# Sequence variants of a minibinder against a DUF892 family protein

The target is a DUF892 family protein from Bacteroidota.

Target sequence: METRAPGYLFQMTKTENVDKQGLFNKELSNLYAIAKQTNHYFNGSDIYFLSEGVQQMLMDYLKLICQTEEMASEALDQMDVNPTNTKDSIVEEITENLRQIADKDLDEPVKALSYQMSINRLMGYHLANMENIALLAKDQKGLQPLLALRKDLSGYKEQLFA

Starting binder, the first parent sequence: SSEEDKAEYERLLAIVAPRVEKKSKENKKGAFAHKRMLLILAMWKEKMQNGVPVSRSGVDDDILLDFLREYLDDEDAEAMFDIIMRAR

Co-folded model of the target and the binder:
């Protein structure tokens, strides 16, 4: 109820730029952007310098990234939210760092370790963003398959240096 | 038809997969990107088998077509690409 006589209208005052649904839409759009930008970076990436075990774990993580992108896109579509122009600057910086490490003339064990540390940062950021969605998603049915990916992601992150 | 597209997709994937594996053994540079493409193609096979639309996630169209042309003749590459486009 918005109206209220002028004093009553004060009681209905809230900032027009902030509400919980708007925050949720923004956070989910950003999760979509994280996944999309990560996929784009890996479309042509060459990581021959990583061990076979790390390459396999990264392949598993990239499957999870595809699942994240698809599930986030599907949920945003159901809410009539278009995330196409959303960009995440943190993932942009992390993927640029990954590119720079791959291009450096470094001793390969050092290059591999440095690359894995940046992957660890990417996975941590991805996980933190999923946790934000979980915090906001109490009334958003249908997101449980997306949120369930957190366990797999956490497992991959723990295995990165095993 | 959809059943014809599924069968042709599976036939073409069965040709592509061993060729990617052979090239990956011969040259490890770039092998990861091509193995990742095989993963994506396998995920799309599952989508087609379950009657679910194939999404664009994971790969750009130009990168996809370049990949298919590397492992298939032009006719087969275009056929596989067209099947994917119809499945979206």
């Amino acid at each position: 109820m918005e109206t209220r006589a002028p004093g009553y209208l004060f009681q209905m005052t809230k900032t027009e730029n902030v509400d919980k649904q708007g925050l949720f839409n923004k956070e989910l759009s950003n999760l979509y952007a994280i996944a999309k930008q990560t996929n784009h970076y890996f479309n042509g990436s060459d990581i021959y310098f990583l061990s076979e075990g790390v390459q396999q774990m990264l392949m598993d993580y990239l499957k999870l990234i595809c699942q994240t992108e698809e599930m986030a896109s599907e949920a945003l579509d159901q809410m009539d939210v278009n995330p196409t122009n959303t960009k995440d600057s943190i993932v942009e910086e992390i993927t640029e760092n990954l590119r720079q490490i791959a291009d450096k003339d470094l001793d390969e064990p050092v290059k591999a370790l440095s690359y894995q540390m940046s992957i660890n940062r990417l996975m941590g950021y991805h996980l933190a963003n999923m946790e934000n969605i979980a915090l906001l998603a109490k009334d958003q049915k249908g997101l449980q398959p997306l949120l369930a990916l957190r366990k797999d992601l956490s497992g991959y992150k723990e295995q990165l240096f095993a | 038809s959809s059943e014809e597209d599924k069968a042709e997709y599976e036939r073409l994937l069965a040709i592509v997969a061993p060729r990617v594996e052979k090239k990956s053994k011969e040259n490890k540079k770039g092998a990861f990107a091509h193995k990742r493409m095989l993963l994506i193609l396998a995920m799309w096979k599952e989508k087609m088998q379950n009657g679910v639309p194939v999404s664009r996630s994971g790969v750009d169209d130009d990168i996809l077509l370049d990949f298919l042309r590397e492992y298939l003749d032009d006719e087969d590459a275009e056929a596989m690409f067209d099947i994917i486009m119809r499945a979206r």

Structures and binding effects alike are computed here, not measured; plausible as they may be, they remain predictions.

## 1. A17K/A33R/R36S

Carrying A17K/A33R/R36S, the binder is predicted to attach to the target less firmly than the parent sequence, which stays in place. Position 17, in helix 1, touches nothing on the target before or after. In helix 2, binder Ala33 rests on target Gly44; Arg33 reaches Asn43 as well. Binder Arg36 hydrogen-bonds to the side chains of target Asn39 and Asn43 and to the backbone of Asn39, and it packs on Phe42 and Met59. Ser36 keeps only Met59. Serine is probably too short to replace those contacts, but the three substitutions are not separated.

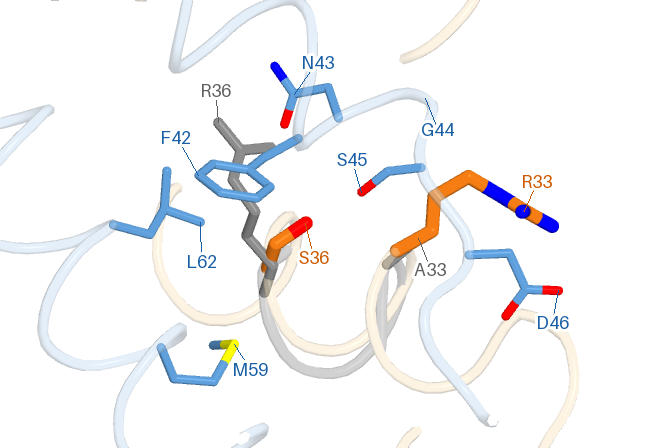
Close-up of R36S and A33R, with the old side chains in gray, the new ones in orange and target residues Phe42, Asn43, Gly44, Ser45, Asp46, Met59 and Leu62 in blue. Only one of the repeated predictions is pictured each time, with dashes for its possible hydrogen bonds; the text follows the consensus of the predictions, so the two can differ.

## 2. F32Y

Scoring of F32Y against the target places it below the parent sequence, as a prediction, and the substitution is not kept. Binder Phe32, in helix 2, sits against target Ile47, Gln55, Leu58, Met59 and Leu62. Tyr32 holds on to only Ile47 and Met59. The ring is still there, so the likely problem is the added polar hydroxyl in a mostly greasy site. Hydrogen bonds from binder Ser55, Ser57 and Asp60 also disappear from the model.

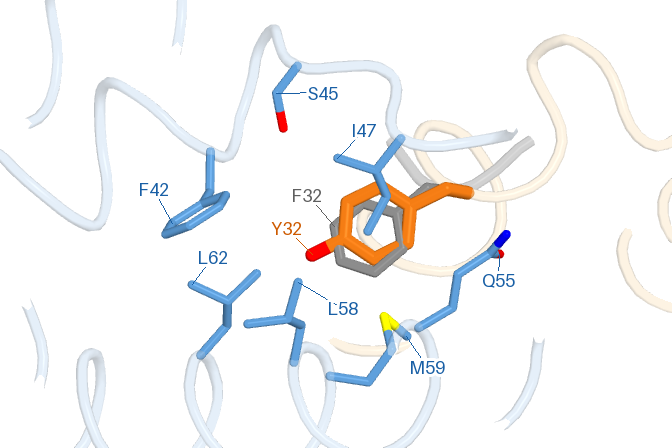
Close-up of F32Y, old side chain gray and new one orange, with target residues Phe42, Ser45, Ile47, Gln55, Leu58, Met59 and Leu62 in blue.

## 3. A33Y

Entry, A33Y, binder against the target: a predicted regression from the parent sequence, which is retained. Binder Ala33 lies in helix 2 against target Gly44, where neither side has much bulk. Tyr33 loses that contact and makes only a marginal one with Asn43. The large ring probably does not fit where a methyl group did. Binder Pro53 gains contacts with target Glu70 and Met71, while Ser55 and Ser57 lose theirs with Glu70.

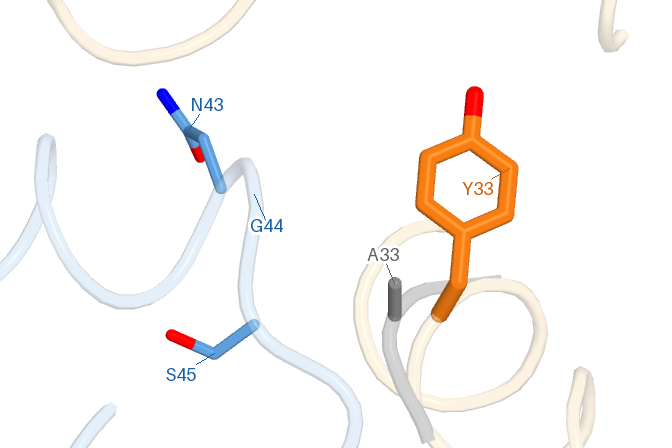
Close-up of A33Y, old side chain gray and new one orange, with target residues Asn43, Gly44 and Ser45 in blue.

## 4. F32L

If F32L is introduced into the binder, binding to the target is predicted to weaken greatly, and the parent sequence stands. Leu32 still packs on target Ile47 and Leu62 and picks up Phe42, but the parent's contacts with Gln55, Leu58 and Met59 are gone. Leucine is greasy enough; what it lacks is the size and flat ring of phenylalanine, which probably explains the loss. Nearby, binder Arg36 gives up its packing on Met59 and its hydrogen bond to the backbone of Asn39.

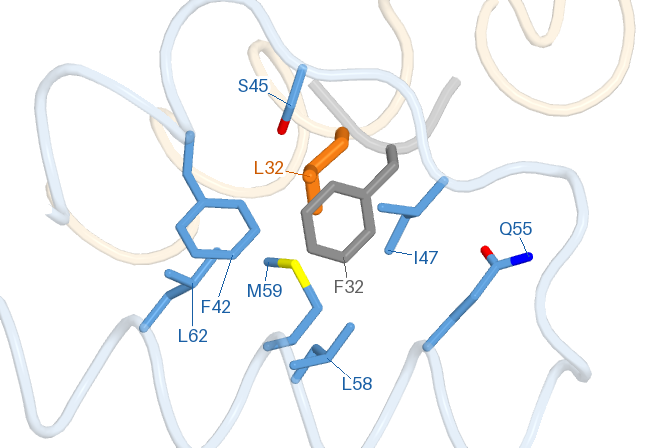
Close-up of F32L, old side chain gray and new one orange, with target residues Phe42, Ser45, Ile47, Gln55, Leu58, Met59 and Leu62 in blue.

## 5. D74E

Carrying D74E, the binder is predicted to attach to the target about as firmly as before, so the parent sequence does not change. Position 74, in helix 4, has no steady target contact with either residue, and the negative charge is preserved. The model does drop the hydrogen bonds from binder Ser55 and Ser57 to target Glu70, which suggests that neither is decisive.

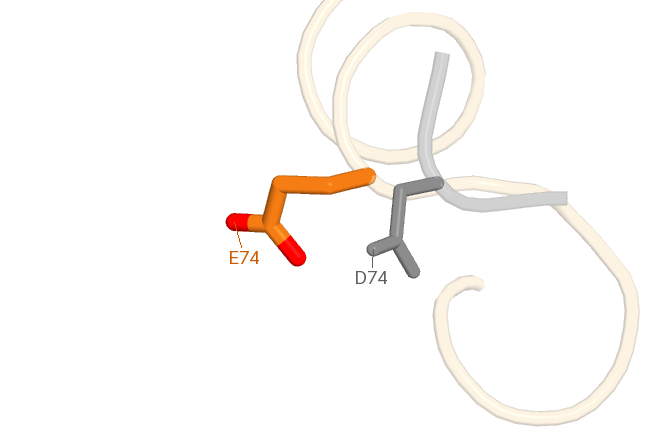
Close-up of D74E, old side chain gray and new one orange, with no target residue close enough to be drawn.

## 6. R36N/S57A/D73S

Scoring of R36N/S57A/D73S against the target places it far below the parent sequence, again as a prediction, and none of the three is carried forward. Asn36 keeps a hydrogen bond to target Asn43 and packs on Leu62, but loses Asn39, Phe42 and Met59. In the loop before helix 3, Ser57 gives up its hydrogen bond to target Glu70, while Ala57 packs on both Glu69 and Glu70. Position 73 makes no steady contact. The shorter reach of asparagine is a plausible cause, though this variant cannot isolate it.

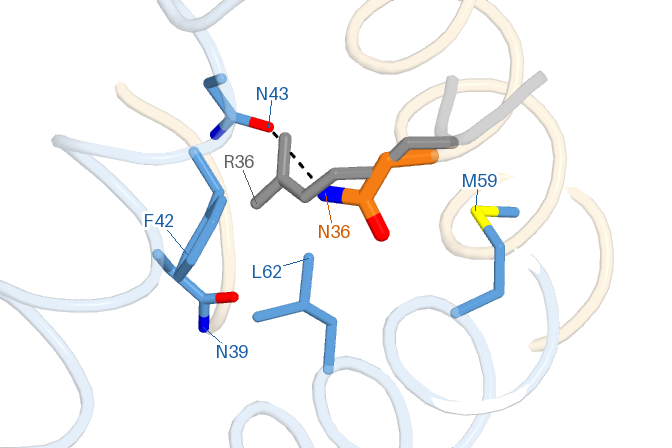
Close-up of R36N, old side chain gray and new one orange, with target residues Asn39, Phe42, Asn43, Met59 and Leu62 in blue.

## 7. M43L/K47R/S55D

Entry, M43L/K47R/S55D, binder against the target: a predicted regression from the parent sequence, which is kept. In helix 2, binder Met43 packs on target Lys63 and Cys66, and Leu43 retains only Cys66. Arg47 preserves the salt bridge that Lys47 makes with target Glu70. Loop residue Ser55 hydrogen-bonds to Glu70, whereas Asp55 brings a negative charge close to Glu69. That repulsion may contribute, but the three effects are not separated.

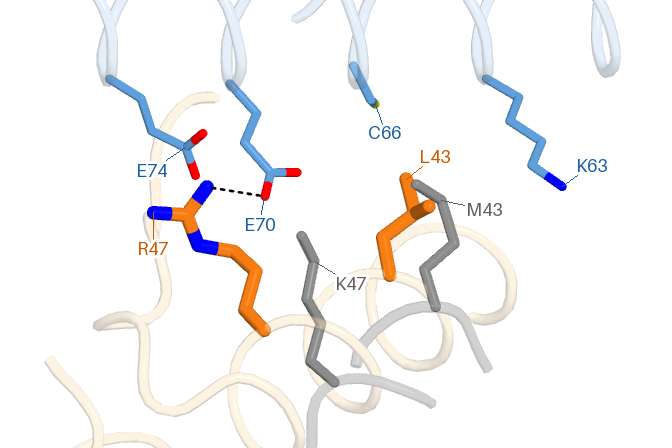
Close-up of M43L and K47R, old side chains gray and new ones orange, with target residues Lys63, Cys66, Glu70 and Glu74 in blue.

## 8. K47F

If K47F is introduced into the binder, binding to the target is predicted to weaken, and the parent sequence remains. Binder Lys47, near the end of helix 2, forms a salt bridge with target Glu70. Phe47 still packs on Glu70 but cannot pair with its charge, the likely reason for the loss. Contacts from binder Asp60 to His40 and from Ile63 to Asn43 also vanish.

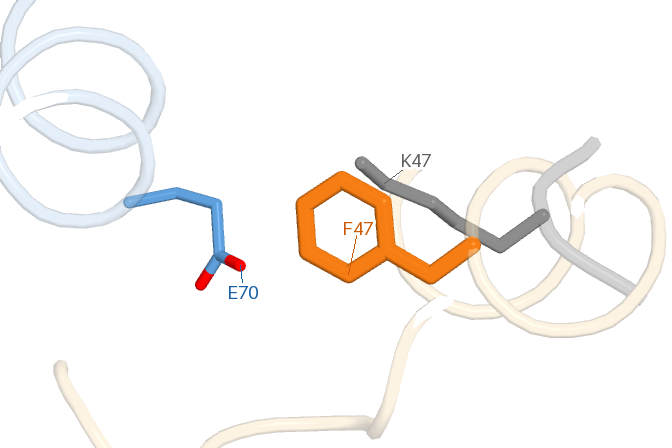
Close-up of K47F, old side chain gray and new one orange, with target residue Glu70 in blue.

## 9. F32A

Carrying F32A, the binder is predicted to attach to the target much less firmly, and the parent sequence is unchanged. Phe32 fills a site lined by target Ile47, Gln55, Leu58, Met59 and Leu62; alanine removes nearly all of that bulk. The model does not place this variant reliably, so its new contacts cannot be read. An unfilled hydrophobic site is the probable cause.

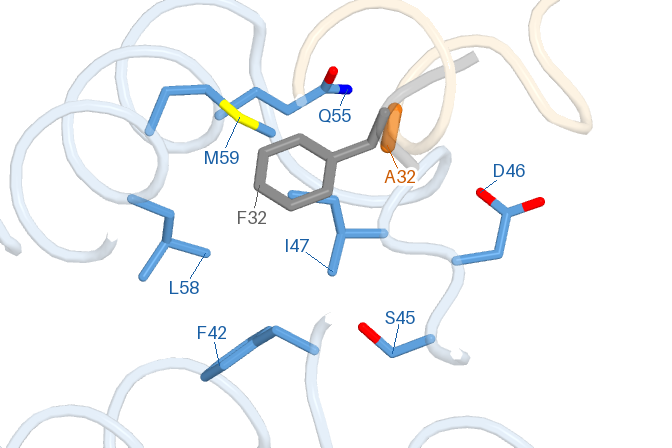
Close-up of F32A, old side chain gray and new one orange, with target residues Phe42, Ser45, Asp46, Ile47, Gln55, Leu58 and Met59 in blue.

## 10. L39E

Scoring of L39E against the target places it about level with the parent sequence, by prediction, and the substitution is not adopted. Binder Leu39, in helix 2, packs on target Met59 and Lys63. Glu39 keeps Met59 but shows no contact with Lys63, not even a salt bridge. Attraction between the opposite charges might still offset some lost greasy contact.

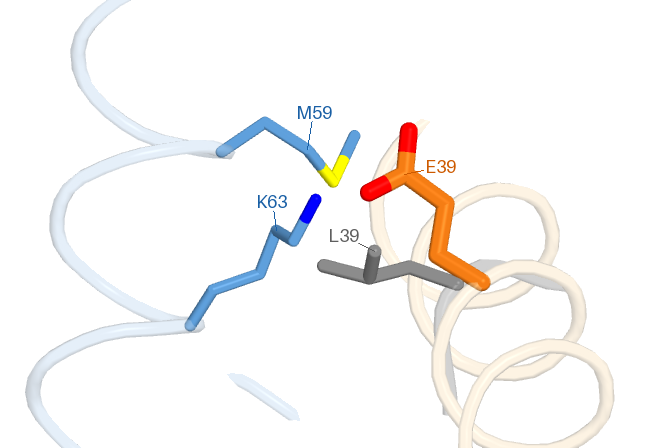
Close-up of L39E, old side chain gray and new one orange, with target residues Met59 and Lys63 in blue.

## 11. S57A

Entry, S57A, binder against the target: a predicted improvement on the parent sequence, so Ala57 joins it. Ser57 packs on target Glu69 and hydrogen-bonds to Glu70; Ala57 loses the hydrogen bond but packs on both. Binder Ser55 also loses its hydrogen bond to Glu70. Perhaps burying the serine hydroxyl costs more than its hydrogen bond returns. Since this substitution helps alone, the earlier losing combination with R36N and D73S probably owes its deficit to those partners.

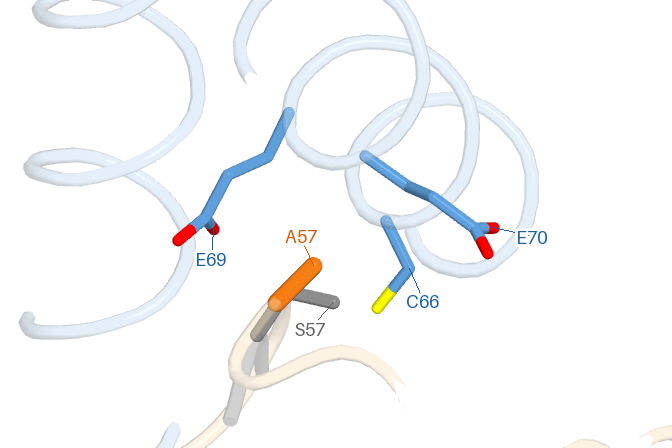
Close-up of S57A, old side chain gray and new one orange, with target residues Cys66, Glu69 and Glu70 in blue.

## 12. A33T/R36P/D60E

If A33T/R36P/D60E is introduced into the binder, binding to the target is predicted to weaken greatly, and the parent with Ala57 is kept. Before the change, Ala33 packs on target Gly44, Arg36 bonds to Asn39 and Asn43, and loop residue Asp60 hydrogen-bonds to His40. No trustworthy placement exists afterwards. Proline tends to disrupt a helix and cannot replace arginine's polar contacts, a likely but unisolated cause.

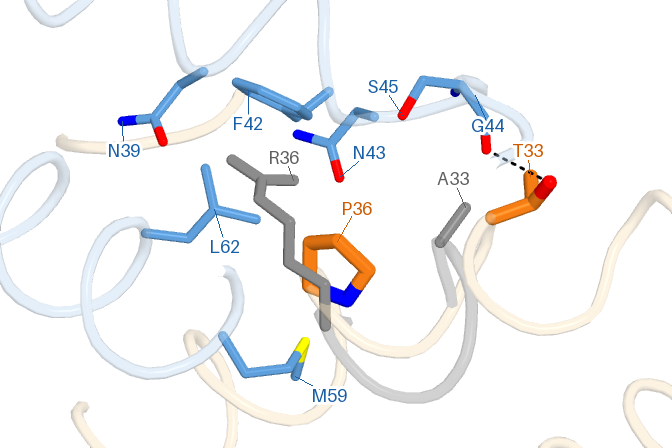
Close-up of R36P and A33T, old side chains gray and new ones orange, with target residues Asn39, Phe42, Asn43, Gly44, Ser45, Met59 and Leu62 in blue.

## 13. G30T

Carrying G30T, the binder is predicted to attach to the target less firmly, so Gly30 stays in the parent sequence. At the start of helix 2, the backbone of Gly30 hydrogen-bonds to target Asp46. Thr30 has no steady contact. The bulkier side chain may keep the backbone from approaching as closely.

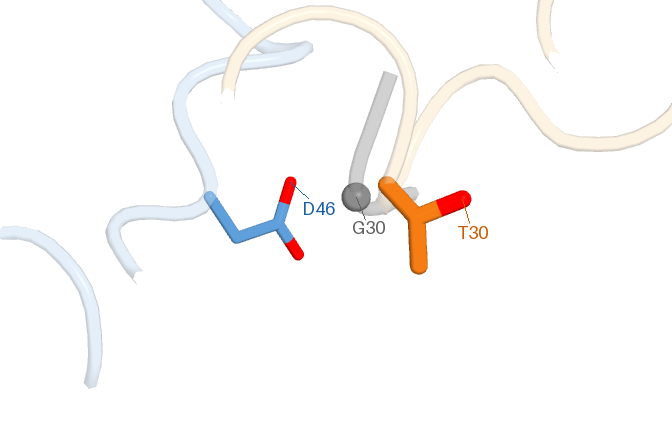
Close-up of G30T, old side chain gray and new one orange, with target residue Asp46 in blue.

## 14. K35W/M43L/G58S

Scoring of K35W/M43L/G58S against the target places it far below the parent sequence, as predicted, and nothing is carried forward. Binder Lys35 only grazes target Met59, Met43 packs on Lys63, and the backbone of loop residue Gly58 hydrogen-bonds to Glu69. The variant has no dependable modelled position, so the contacts do not show which substitution does the damage.

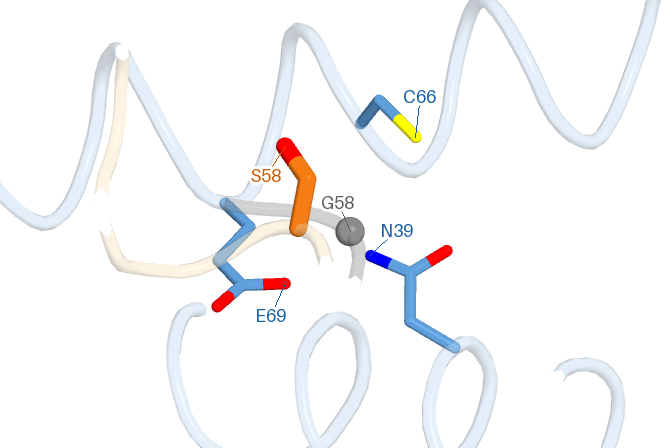
Close-up of G58S, the variant laid onto the earlier design's pose, old side chain gray and new one orange, with target residues Asn39, Cys66 and Glu69 in blue.

## 15. G30T/R36H/M37I

Entry, G30T/R36H/M37I, binder against the target: a predicted improvement on the parent sequence, which now takes all three. Thr30 again loses the backbone hydrogen bond to target Asp46. His36 keeps hydrogen bonds to Asn39 and Asn43 and packs on both, along with Phe42, Met59 and Leu62. Ile37 makes slight contact with Asn43, where Met37 made none. Histidine's polar, aromatic ring may suit this mixed surface. G30T alone is predicted to hurt, so the gain must depend on the other two, singly or together.

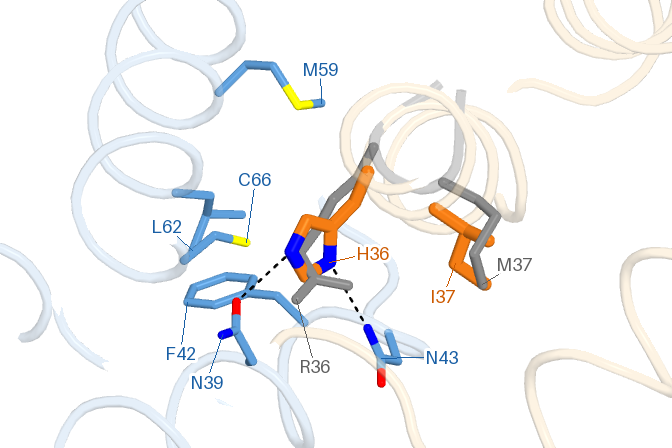
Close-up of R36H and M37I, old side chains gray and new ones orange, with target residues Asn39, Phe42, Asn43, Met59, Leu62 and Cys66 in blue.

## 16. H34K/K45N/E75D

If H34K/K45N/E75D is introduced into the binder, binding to the target is predicted to improve, and all three enter the parent sequence. Positions 34 and 45 lie in helix 2 and position 75 in helix 4. None has a steady target contact before or after, so the contacts do not explain the gain, nor can it be assigned to one substitution.

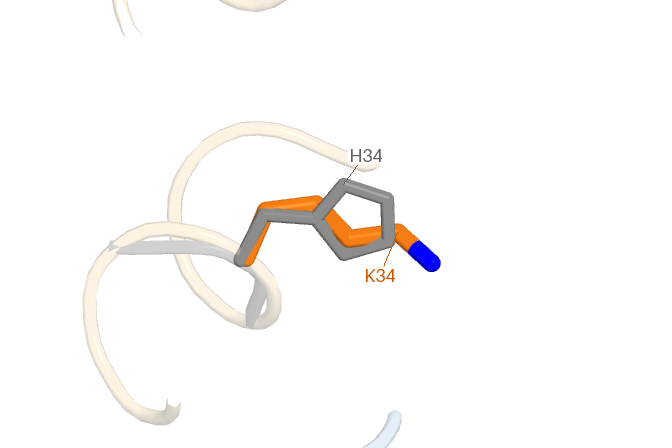
Close-up of H34K, old side chain gray and new one orange, with no target residue close enough to be drawn.

## The resulting sequence

The best design overall carries G30T, H34K, R36H, M37I, K45N, S57A and E75D. It is predicted to bind far better than the starting binder.

Final binder: SSEEDKAEYERLLAIVAPRVEKKSKENKKTAFAKKHILLILAMWNEKMQNGVPVSRAGVDDDILLDFLREYLDDDDAEAMFDIIMRAR

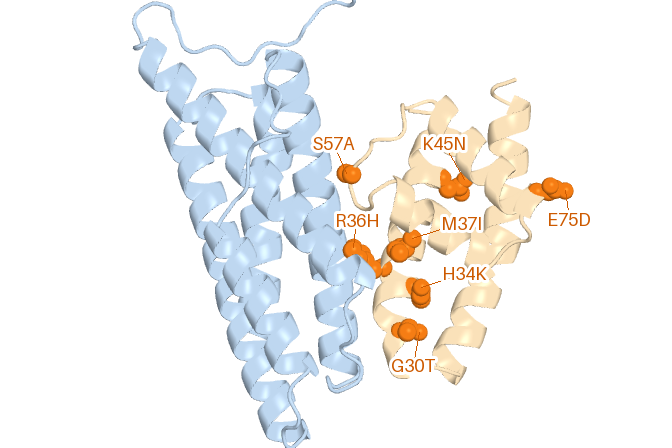
The whole final complex, with the target in pale blue, the binder in pale orange and the side chains that differ from the start as orange spheres.

## What this target wants from a binder

The predictions favor a helix 2 that presents a large, purely hydrophobic aromatic residue at position 32, facing target Ile47, Leu58, Met59 and Leu62. Tyrosine, leucine and alanine all fall short there, the last two by a wide margin.

Position 33 favors a small residue against Gly44. Tyrosine loses alone; arginine and threonine appear only in losing combinations. Position 36 favors a side chain that reaches both Asn39 and Asn43 while packing on Phe42 and Met59. Arginine and histidine do this; serine, asparagine and proline occur in losing variants, always with other changes.

Position 47 favors a positive charge opposite Glu70, and phenylalanine is a poor exchange. Close to Glu69 and Glu70, small Ala57 is favored over serine, and added negative charge is best avoided, though S55D is never tested alone. Met43 is worth keeping, with the same caution about M43L. Position 39 is more forgiving, since leucine and glutamate score alike.

Gly30 is favored when changed alone, yet threonine is tolerated beside His36 and Ile37. Finally, substitutions away from the interface can matter in the predictions even when no contact explains why.